# Mutating a minibinder against a Rhodobacterales NADH dehydrogenase

Our target was an NADH dehydrogenase from Rhodobacterales, possibly just one domain of it.

Target sequence: MKTFVKTTTLCLALSPLAAFAQDVEVTDDQLDSLRAAMVTAGCTIADEASATLVETTTGFNEETLSSIVAQLRVLNEIVDASDEGGITLISGACAS

Starting minibinder: ESKKKYFLKLLKIVGKDPAKIVEAVNENPELKKKLEKVAEASGGLDINNPFQLIAIRVKFIKEAPDDDLDKVLKILKEAVD

A model of the two together, with the target as the first chain:
Amino acid sequence: MKTFVKTTTLCLALSPLAAFAQDVEVTDDQLDSLRAAMVTAGCTIADEASATLVETTTGFNEETLSSIVAQLRVLNEIVDASDEGGITLISGACAS
Amino acid sequence: ESKKKYFLKLLKIVGKDPAKIVEAVNENPELKKKLEKVAEASGGLDINNPFQLIAIRVKFIKEAPDDDLDKVLKILKEAVD
């Protein structure tokens, strides 16, 4: 039962849609790029300077960044930085 | 310049209950009309697709007057609270 879903369903993950859904929407490489850029920025994007640093480090536009952030939030890797806005990475190197 | 603060506010919303965001947009005719204009101008993005709605909101932030942005972001934040 358990293996029918993901590993062979990697039928699903091997399926064109599942693979392309990650490639089209948010890929593992995009997640890793944003994670690394956030570490470099000090784990938080909460002002124009840190947002710009992350944009220039990754090369992602704001639309792409927003999609990657949404996925990181689904993965429970980010929290809100402040009432004024922004996010803080709490996974990986940013986990204390 | 001032648009970056709204982008930072949007980052607090994305990924928080996308179905509620779609619902809030559909329940607010004025907001829906504003976002539909952006969706049409962007090549016909689908306002009911939660992933495409992220891009629509980012584009809206870049184009809309600040007064509209304050109201829209408040509505969307309340939807996911």

Nothing you will see was measured in a lab: every structure and every outcome is a computed prediction.

## 1. V14W

Let's begin with V14W, which came out behind the starting design in the prediction. In a binder loop, V14 had packed against the target's V69 and A70 and hydrogen-bonded to R73 through its backbone. Tryptophan kept all that and added packing and a hydrogen bond with target S66. Nearby, though, binder L11 gained target G86 while binder L8 lost G85. Perhaps the large ring disturbed how those leucines sat.

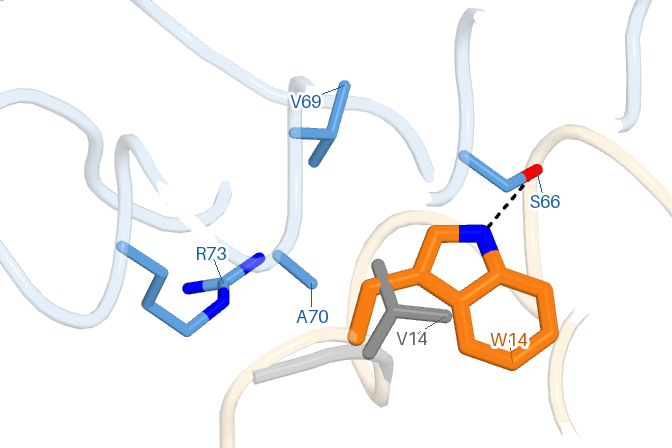
V14W beside target S66, V69, A70 and R73, with the old side chain in gray, the new one in orange and target residues in blue. Here and below, any dashes link polar atoms that lie close in one sampled model; the discussion ignores those that don't recur across predictions.

## 2. V14I and G15A

The pair V14I and G15A was predicted to impair binding. Isoleucine added target S66 to valine's contacts, and alanine packed against target A70 and R73, which glycine had only grazed. Again binder L8 lost target G85. We cannot separate the two mutations, but both mutants suggest that this loop had little use for extra bulk. The starting design remained the parent, our best so far.

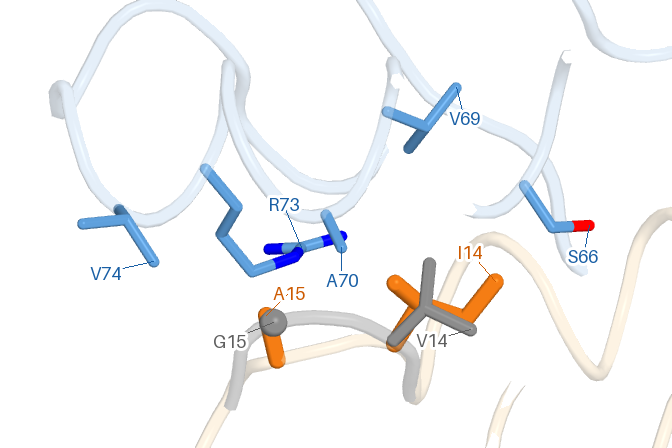
V14I and G15A with target S66, V69, A70, R73 and V74.

## 3. K16W and F51Y

With K16W and F51Y, predicted binding was far weaker, and no reliable bound arrangement emerged. The binder's K16 had lain against target R73, despite their like charges, and formed a salt bridge with D80. Tryptophan could not supply that charge pairing. Binder F51 had no steady contact to lose, so I would suspect position 16, though this mutant alone could not settle it.

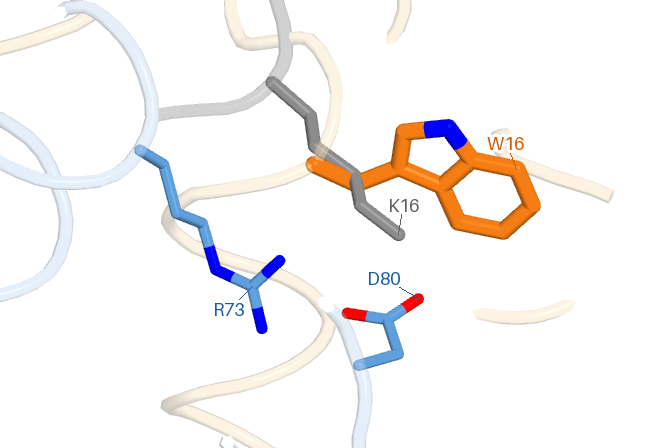
K16W next to target R73 and D80.

## 4. F7I, L10I and A41E

Next came F7I, L10I and A41E, which together scored below the parent. In the binder's first helix, position 7 still packed on target E62 and position 10 still only brushed S66. Position 41 had no steady contact in either form. The contacts did not explain this one, although isoleucine, branched close to the backbone, generally suits a helix less well than leucine.

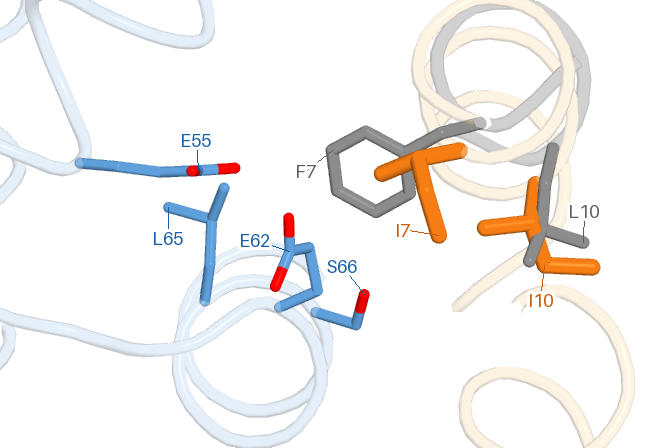
F7I and L10I near target E55, E62, L65 and S66.

## 5. K9L, V58N and K62A

A mutant carrying K9L, V58N and K62A was expected to be a much weaker binder. Position 9 stayed at the margin. In the binder's fourth helix, V58 had packed on target E62 and E63; asparagine kept only E63, adding a hydrogen bond to its backbone. Alanine gave up binder K62's packing on target E62 and its salt bridge with E63.

Binder I54 also lost target S66, while binder F7 gained A51 and L65. Plausibly the fourth helix had loosened its hold on this acidic patch.

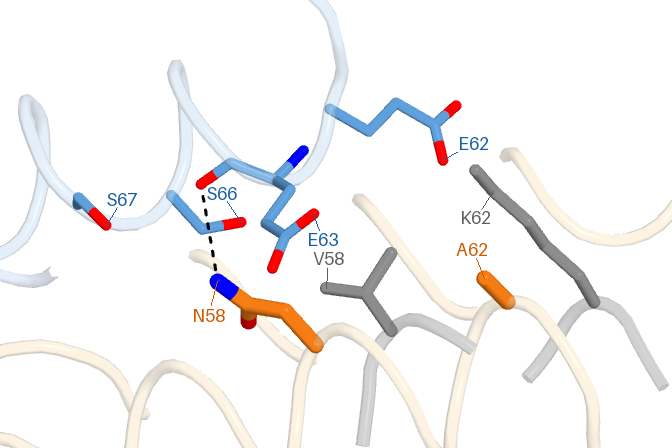
V58N and K62A facing target E62, E63, S66 and S67.

## 6. N49K and R57T

N49K with R57T was predicted to improve binding. Neither original residue had a steady target contact, and T57 made none either. The new loop lysine, however, packed against target D23. Just along the binder, P50 and F51 picked up target F20, and the F51 backbone hydrogen-bonded to D23.

The gain may have come from engaging this further patch, where a positive residue would suit the aspartate, although no salt bridge appeared. We carried both mutations forward as the new parent.

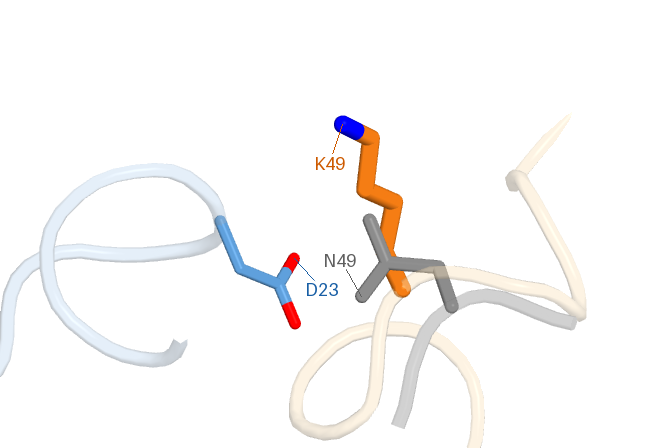
N49K alongside target D23.

## 7. K4R, F51M and A55V

Then K4R, F51M and A55V came out ahead in the prediction. In the first helix, K4 had packed on target E48 and A51 and formed salt bridges with E55 and E62. Arginine kept these, adding a salt bridge with E48 and a hydrogen bond to T52. Its broad, charged tip can serve several partners, which probably suited this cluster of glutamates.

M51 retained phenylalanine's contacts with target D23, V24, S67 and A70, but dropped F20 and V26. V55 packed on target E63, as alanine had. Binder P50 lost target F20, and binder K62 lost a salt bridge with target E62. No mutation could claim the gain alone, and all three entered the parent.

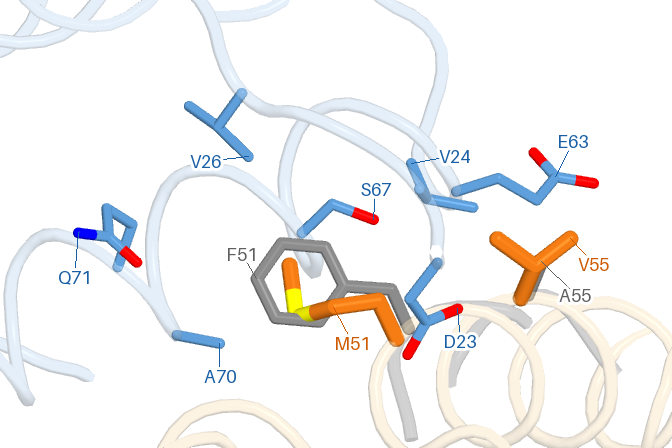
F51M and A55V among target D23, V24, V26, E63, S67 and A70.

## 8. K16Y

K16Y by itself scored far below the parent, leaving no trustworthy model of the complex. Here position 16 was isolated. Tyrosine replaced a flexible, charged chain that had run past target R73 to pair with D80. Losing that salt bridge, fitting a rigid ring into the loop, or both, could account for the result.

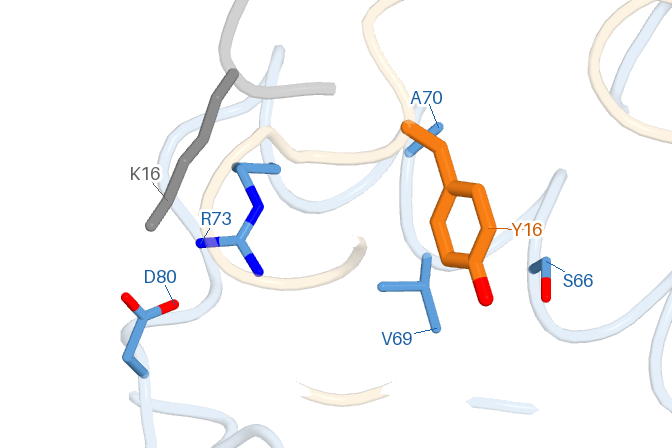
K16Y laid onto the parent's pose, with target S66, V69, A70, R73 and D80.

## 9. L11P, P50L and K62H

For L11P, P50L and K62H, predicted binding was much weaker, and the binder found no dependable placement. L11 had packed on target S66, V69 and I87, with a backbone hydrogen bond to R73. Proline would shrink that hydrophobic contact and could distort the first helix. Histidine, mostly neutral, would also be a poor substitute for binder K62 against target E63. Binder P50 had hardly met the target, so the other two were likelier causes.

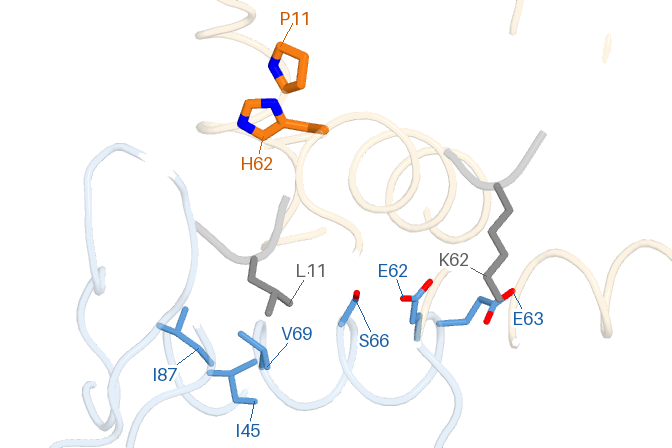
L11P and K62H laid onto the parent's pose, near target I45, E62, E63, S66, V69 and I87.

## 10. R4S and P50H

The combination of R4S and P50H was expected to be a weaker binder. Serine kept only the packing on target E48, giving up arginine's salt bridges, its hydrogen bond to T52 and its contact with A51. There were gains: H50 packed on target F20 and made a backbone hydrogen bond to D23, and binder K62 regained its salt bridge with target E62. Apparently these could not replace a long, positive side chain at position 4.

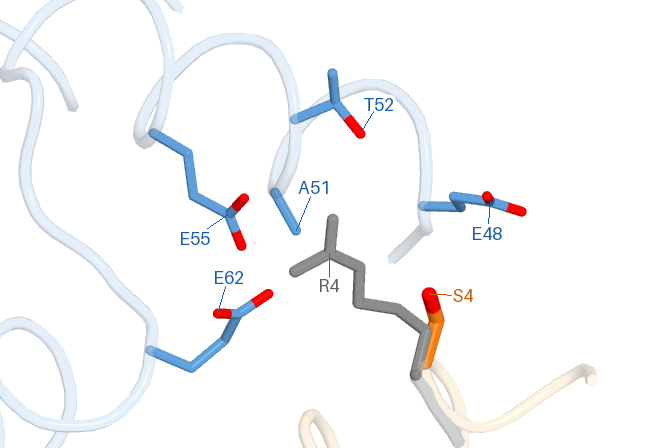
R4S with target E48, A51, T52, E55 and E62.

## 11. K16D and V58N

K16D together with V58N fell behind in the prediction. Aspartate still packed on target R73, but the salt bridge with D80 was gone. N58 hydrogen-bonded to target S66 and kept E63, yet again lost E62. Elsewhere, binder R4 lost its salt bridge with target E48, and binder V55 and K62 lost their packing on E63 and E62, respectively.

Notice that the complex still formed without lysine at 16. That salt bridge may have been helpful without being indispensable.

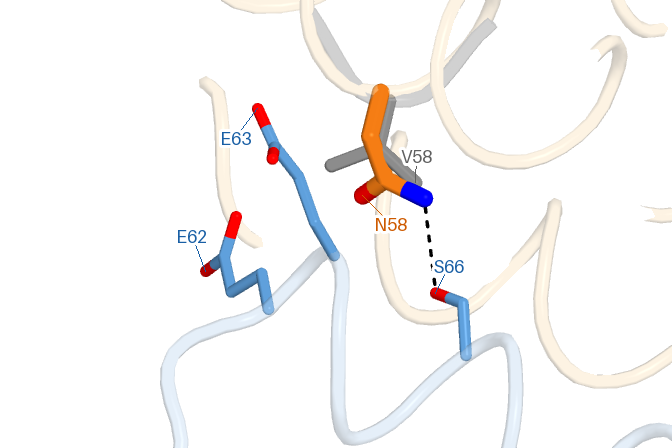
V58N beside target E62, E63 and S66.

## 12. F7A, L11E and V55T

F7A, L11E and V55T were predicted to impair binding severely, and no convincing complex remained. In the parent, binder F7 had packed on target E62 and L65, L11 on S66, V69 and I87, and V55 on E63. All three mutations removed nonpolar surface. Glutamate at 11 would also put a charge against hydrophobic side chains, which is usually costly, though we cannot apportion the damage.

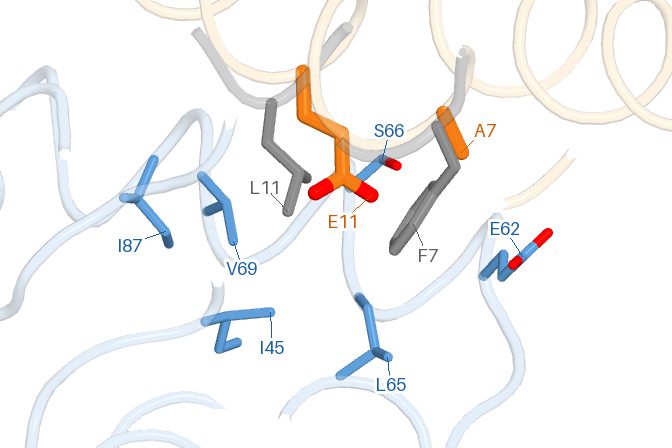
L11E and F7A laid onto the parent's pose, with target I45, E62, L65, S66, V69 and I87.

## 13. L10V, K49R and M51E

With L10V, K49R and M51E, the mutant scored below the parent. Position 10 stayed peripheral. Arginine at 49 lost lysine's contact with target D23, despite having the same charge. E51 only skimmed target V24 and S67, abandoning methionine's contacts with D23 and A70. Binder Q52 lost its backbone hydrogen bond to D23, and binder R4 its salt bridge with target E48. One reading is that glutamate was unwelcome on a partly nonpolar patch beside an aspartate.

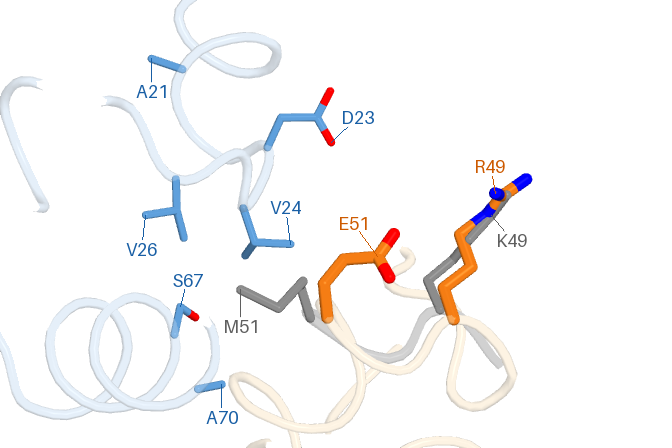
M51E and K49R near target A21, D23, V24, V26, S67 and A70.

## 14. L8D

The single mutation L8D came out far behind in the prediction, with no credible docked structure. Binder L8 had nestled against target I45, A46, D47 and G85, and its backbone had hydrogen-bonded to that of G86. Aspartate is shorter, favors water and would bring a negative charge near D47. I take this as good evidence that the site called for a hydrophobic side chain.

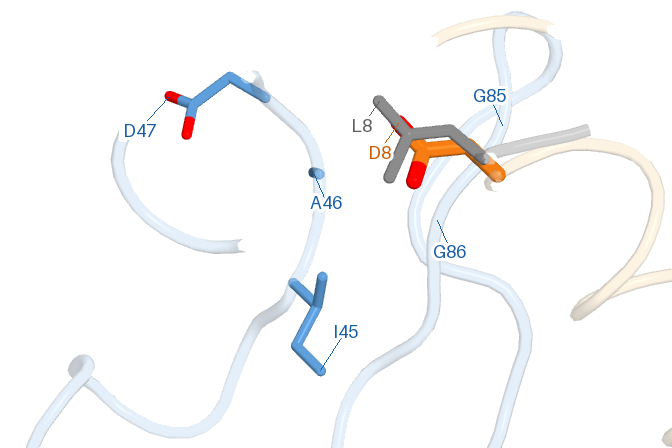
L8D laid onto the parent's pose, among target I45, A46, D47, G85 and G86.

## 15. F7T and K16E

After F7T and K16E, predicted binding was far weaker, and the binder's placement was unresolved. Threonine removed the ring that had packed on target E62 and L65, while glutamate reversed the charge facing D80. Remember that the mutant with aspartate at 16 had kept a bound pose. Charge reversal alone therefore seemed an incomplete explanation, and losing binder F7 may have contributed.

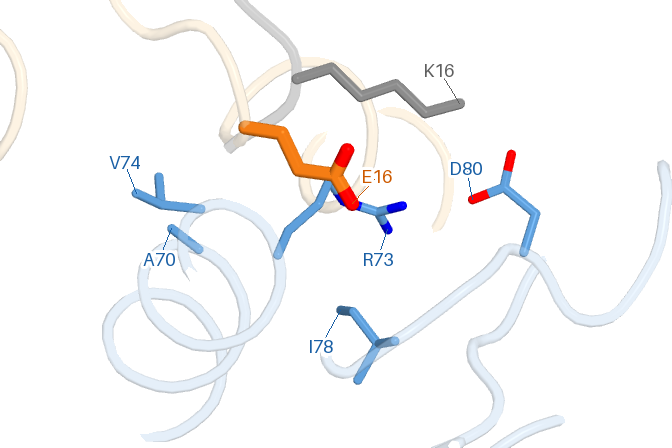
K16E laid onto the parent's pose, with target A70, R73, V74, I78 and D80.

## 16. N48T and E63T

N48T and E63T left predicted binding about the same. These were the binder's own N48, in a loop, and E63, in the fourth helix. Neither had a steady target contact before or after, which fit the neutral result. We kept the parent.

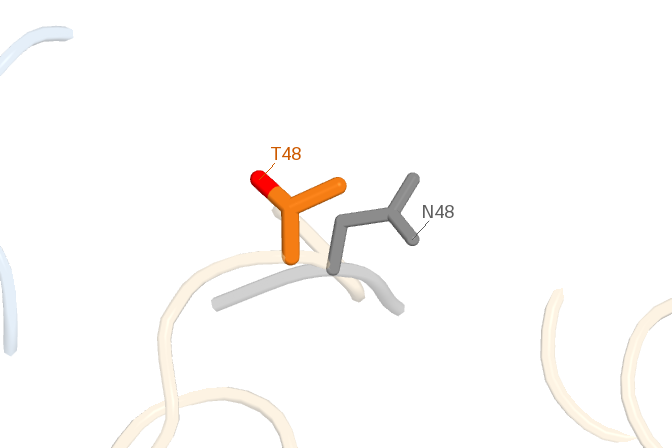
N48T, with no target residue close enough to be drawn.

## 17. L10K and V58F

L10K plus V58F was expected to be a far weaker binder. Position 10 still just grazed target S66, but F58 had no steady contact where valine had packed on E62 and E63. The pose shifted: binder L11 lost target S66, K49 lost D23, and M51 lost its backbone hydrogen bond to D23, while F7 gained A51. The ring may have been too large for valine's place, although the lysine could also have contributed.

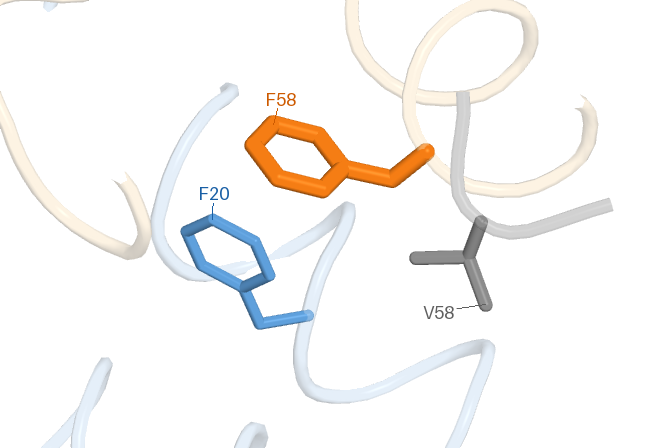
V58F with target F20, the old binder laid onto the new pose.

## 18. E1S

E1S was predicted to improve binding, and we kept it. The glutamate at the binder's N-terminus had made no steady contact, and serine came only fleetingly against target E48. Contacts explained little here. Removing a negative charge near the target's glutamates may have eased repulsion.

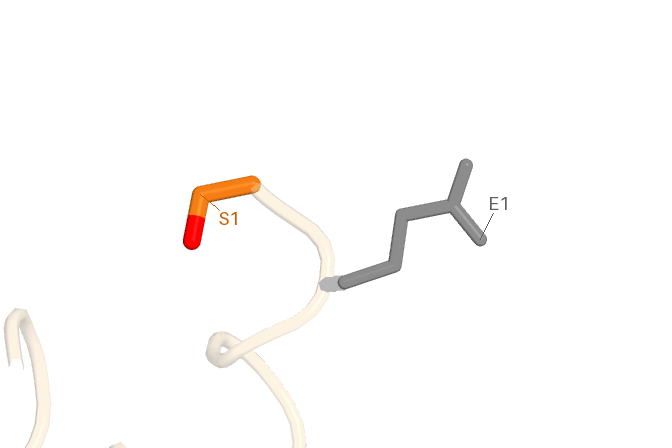
E1S, the old binder laid onto the new pose, with no target residue close enough to be drawn.

## What this target wants

Our best design carried E1S, K4R, N49K, F51M, A55V and R57T. It came out far ahead of the start in the prediction, with a confidently modelled interface.

Final sequence: SSKRKYFLKLLKIVGKDPAKIVEAVNENPELKKKLEKVAEASGGLDINKPMQLIVITVKFIKEAPDDDLDKVLKILKEAVD

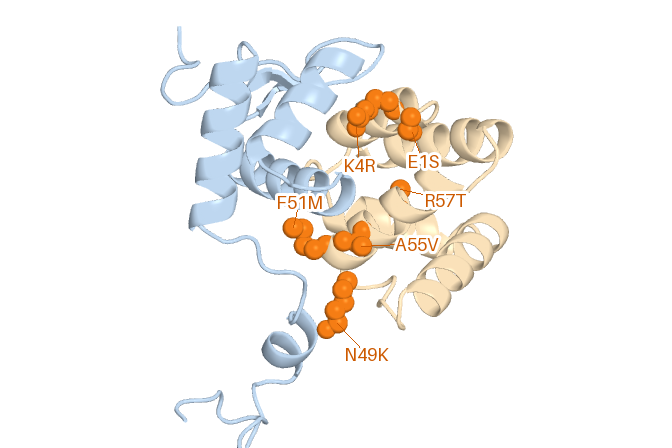
The final complex, with the target in pale blue, the binder in pale orange and side chains that differ from the start as orange spheres.

So what did the predictions favor? First, a hydrophobic face on the binder's first helix: F7 against target E62 and L65, L8 against I45 and A46, and L11 against V69 and I87. The evidence was cleanest for L8, which was mutated alone.

Second, they favored long, positive side chains toward the target's acids: R4 among E48, E55 and E62, K16 with D80, and K62 with E63. Binder K59 also paired with target E63, and K12 hydrogen-bonded to the backbone of S82 and D83, though neither was varied.

Third, they favored compact valines at binder positions 14 and 58, and a hold on target D23 through binder K49, M51 and Q52, with the nonpolar M51 also covering V24 and A70.

The predictions argued against charge or proline on the hydrophobic face, large rings at 14, 16 or 58, and acidic residues at 1, 16 or 51. Many of those mutations came in groups, so treat their individual roles as inferences. And extra contacts did not guarantee stronger predicted binding: V14W added some and still fell behind.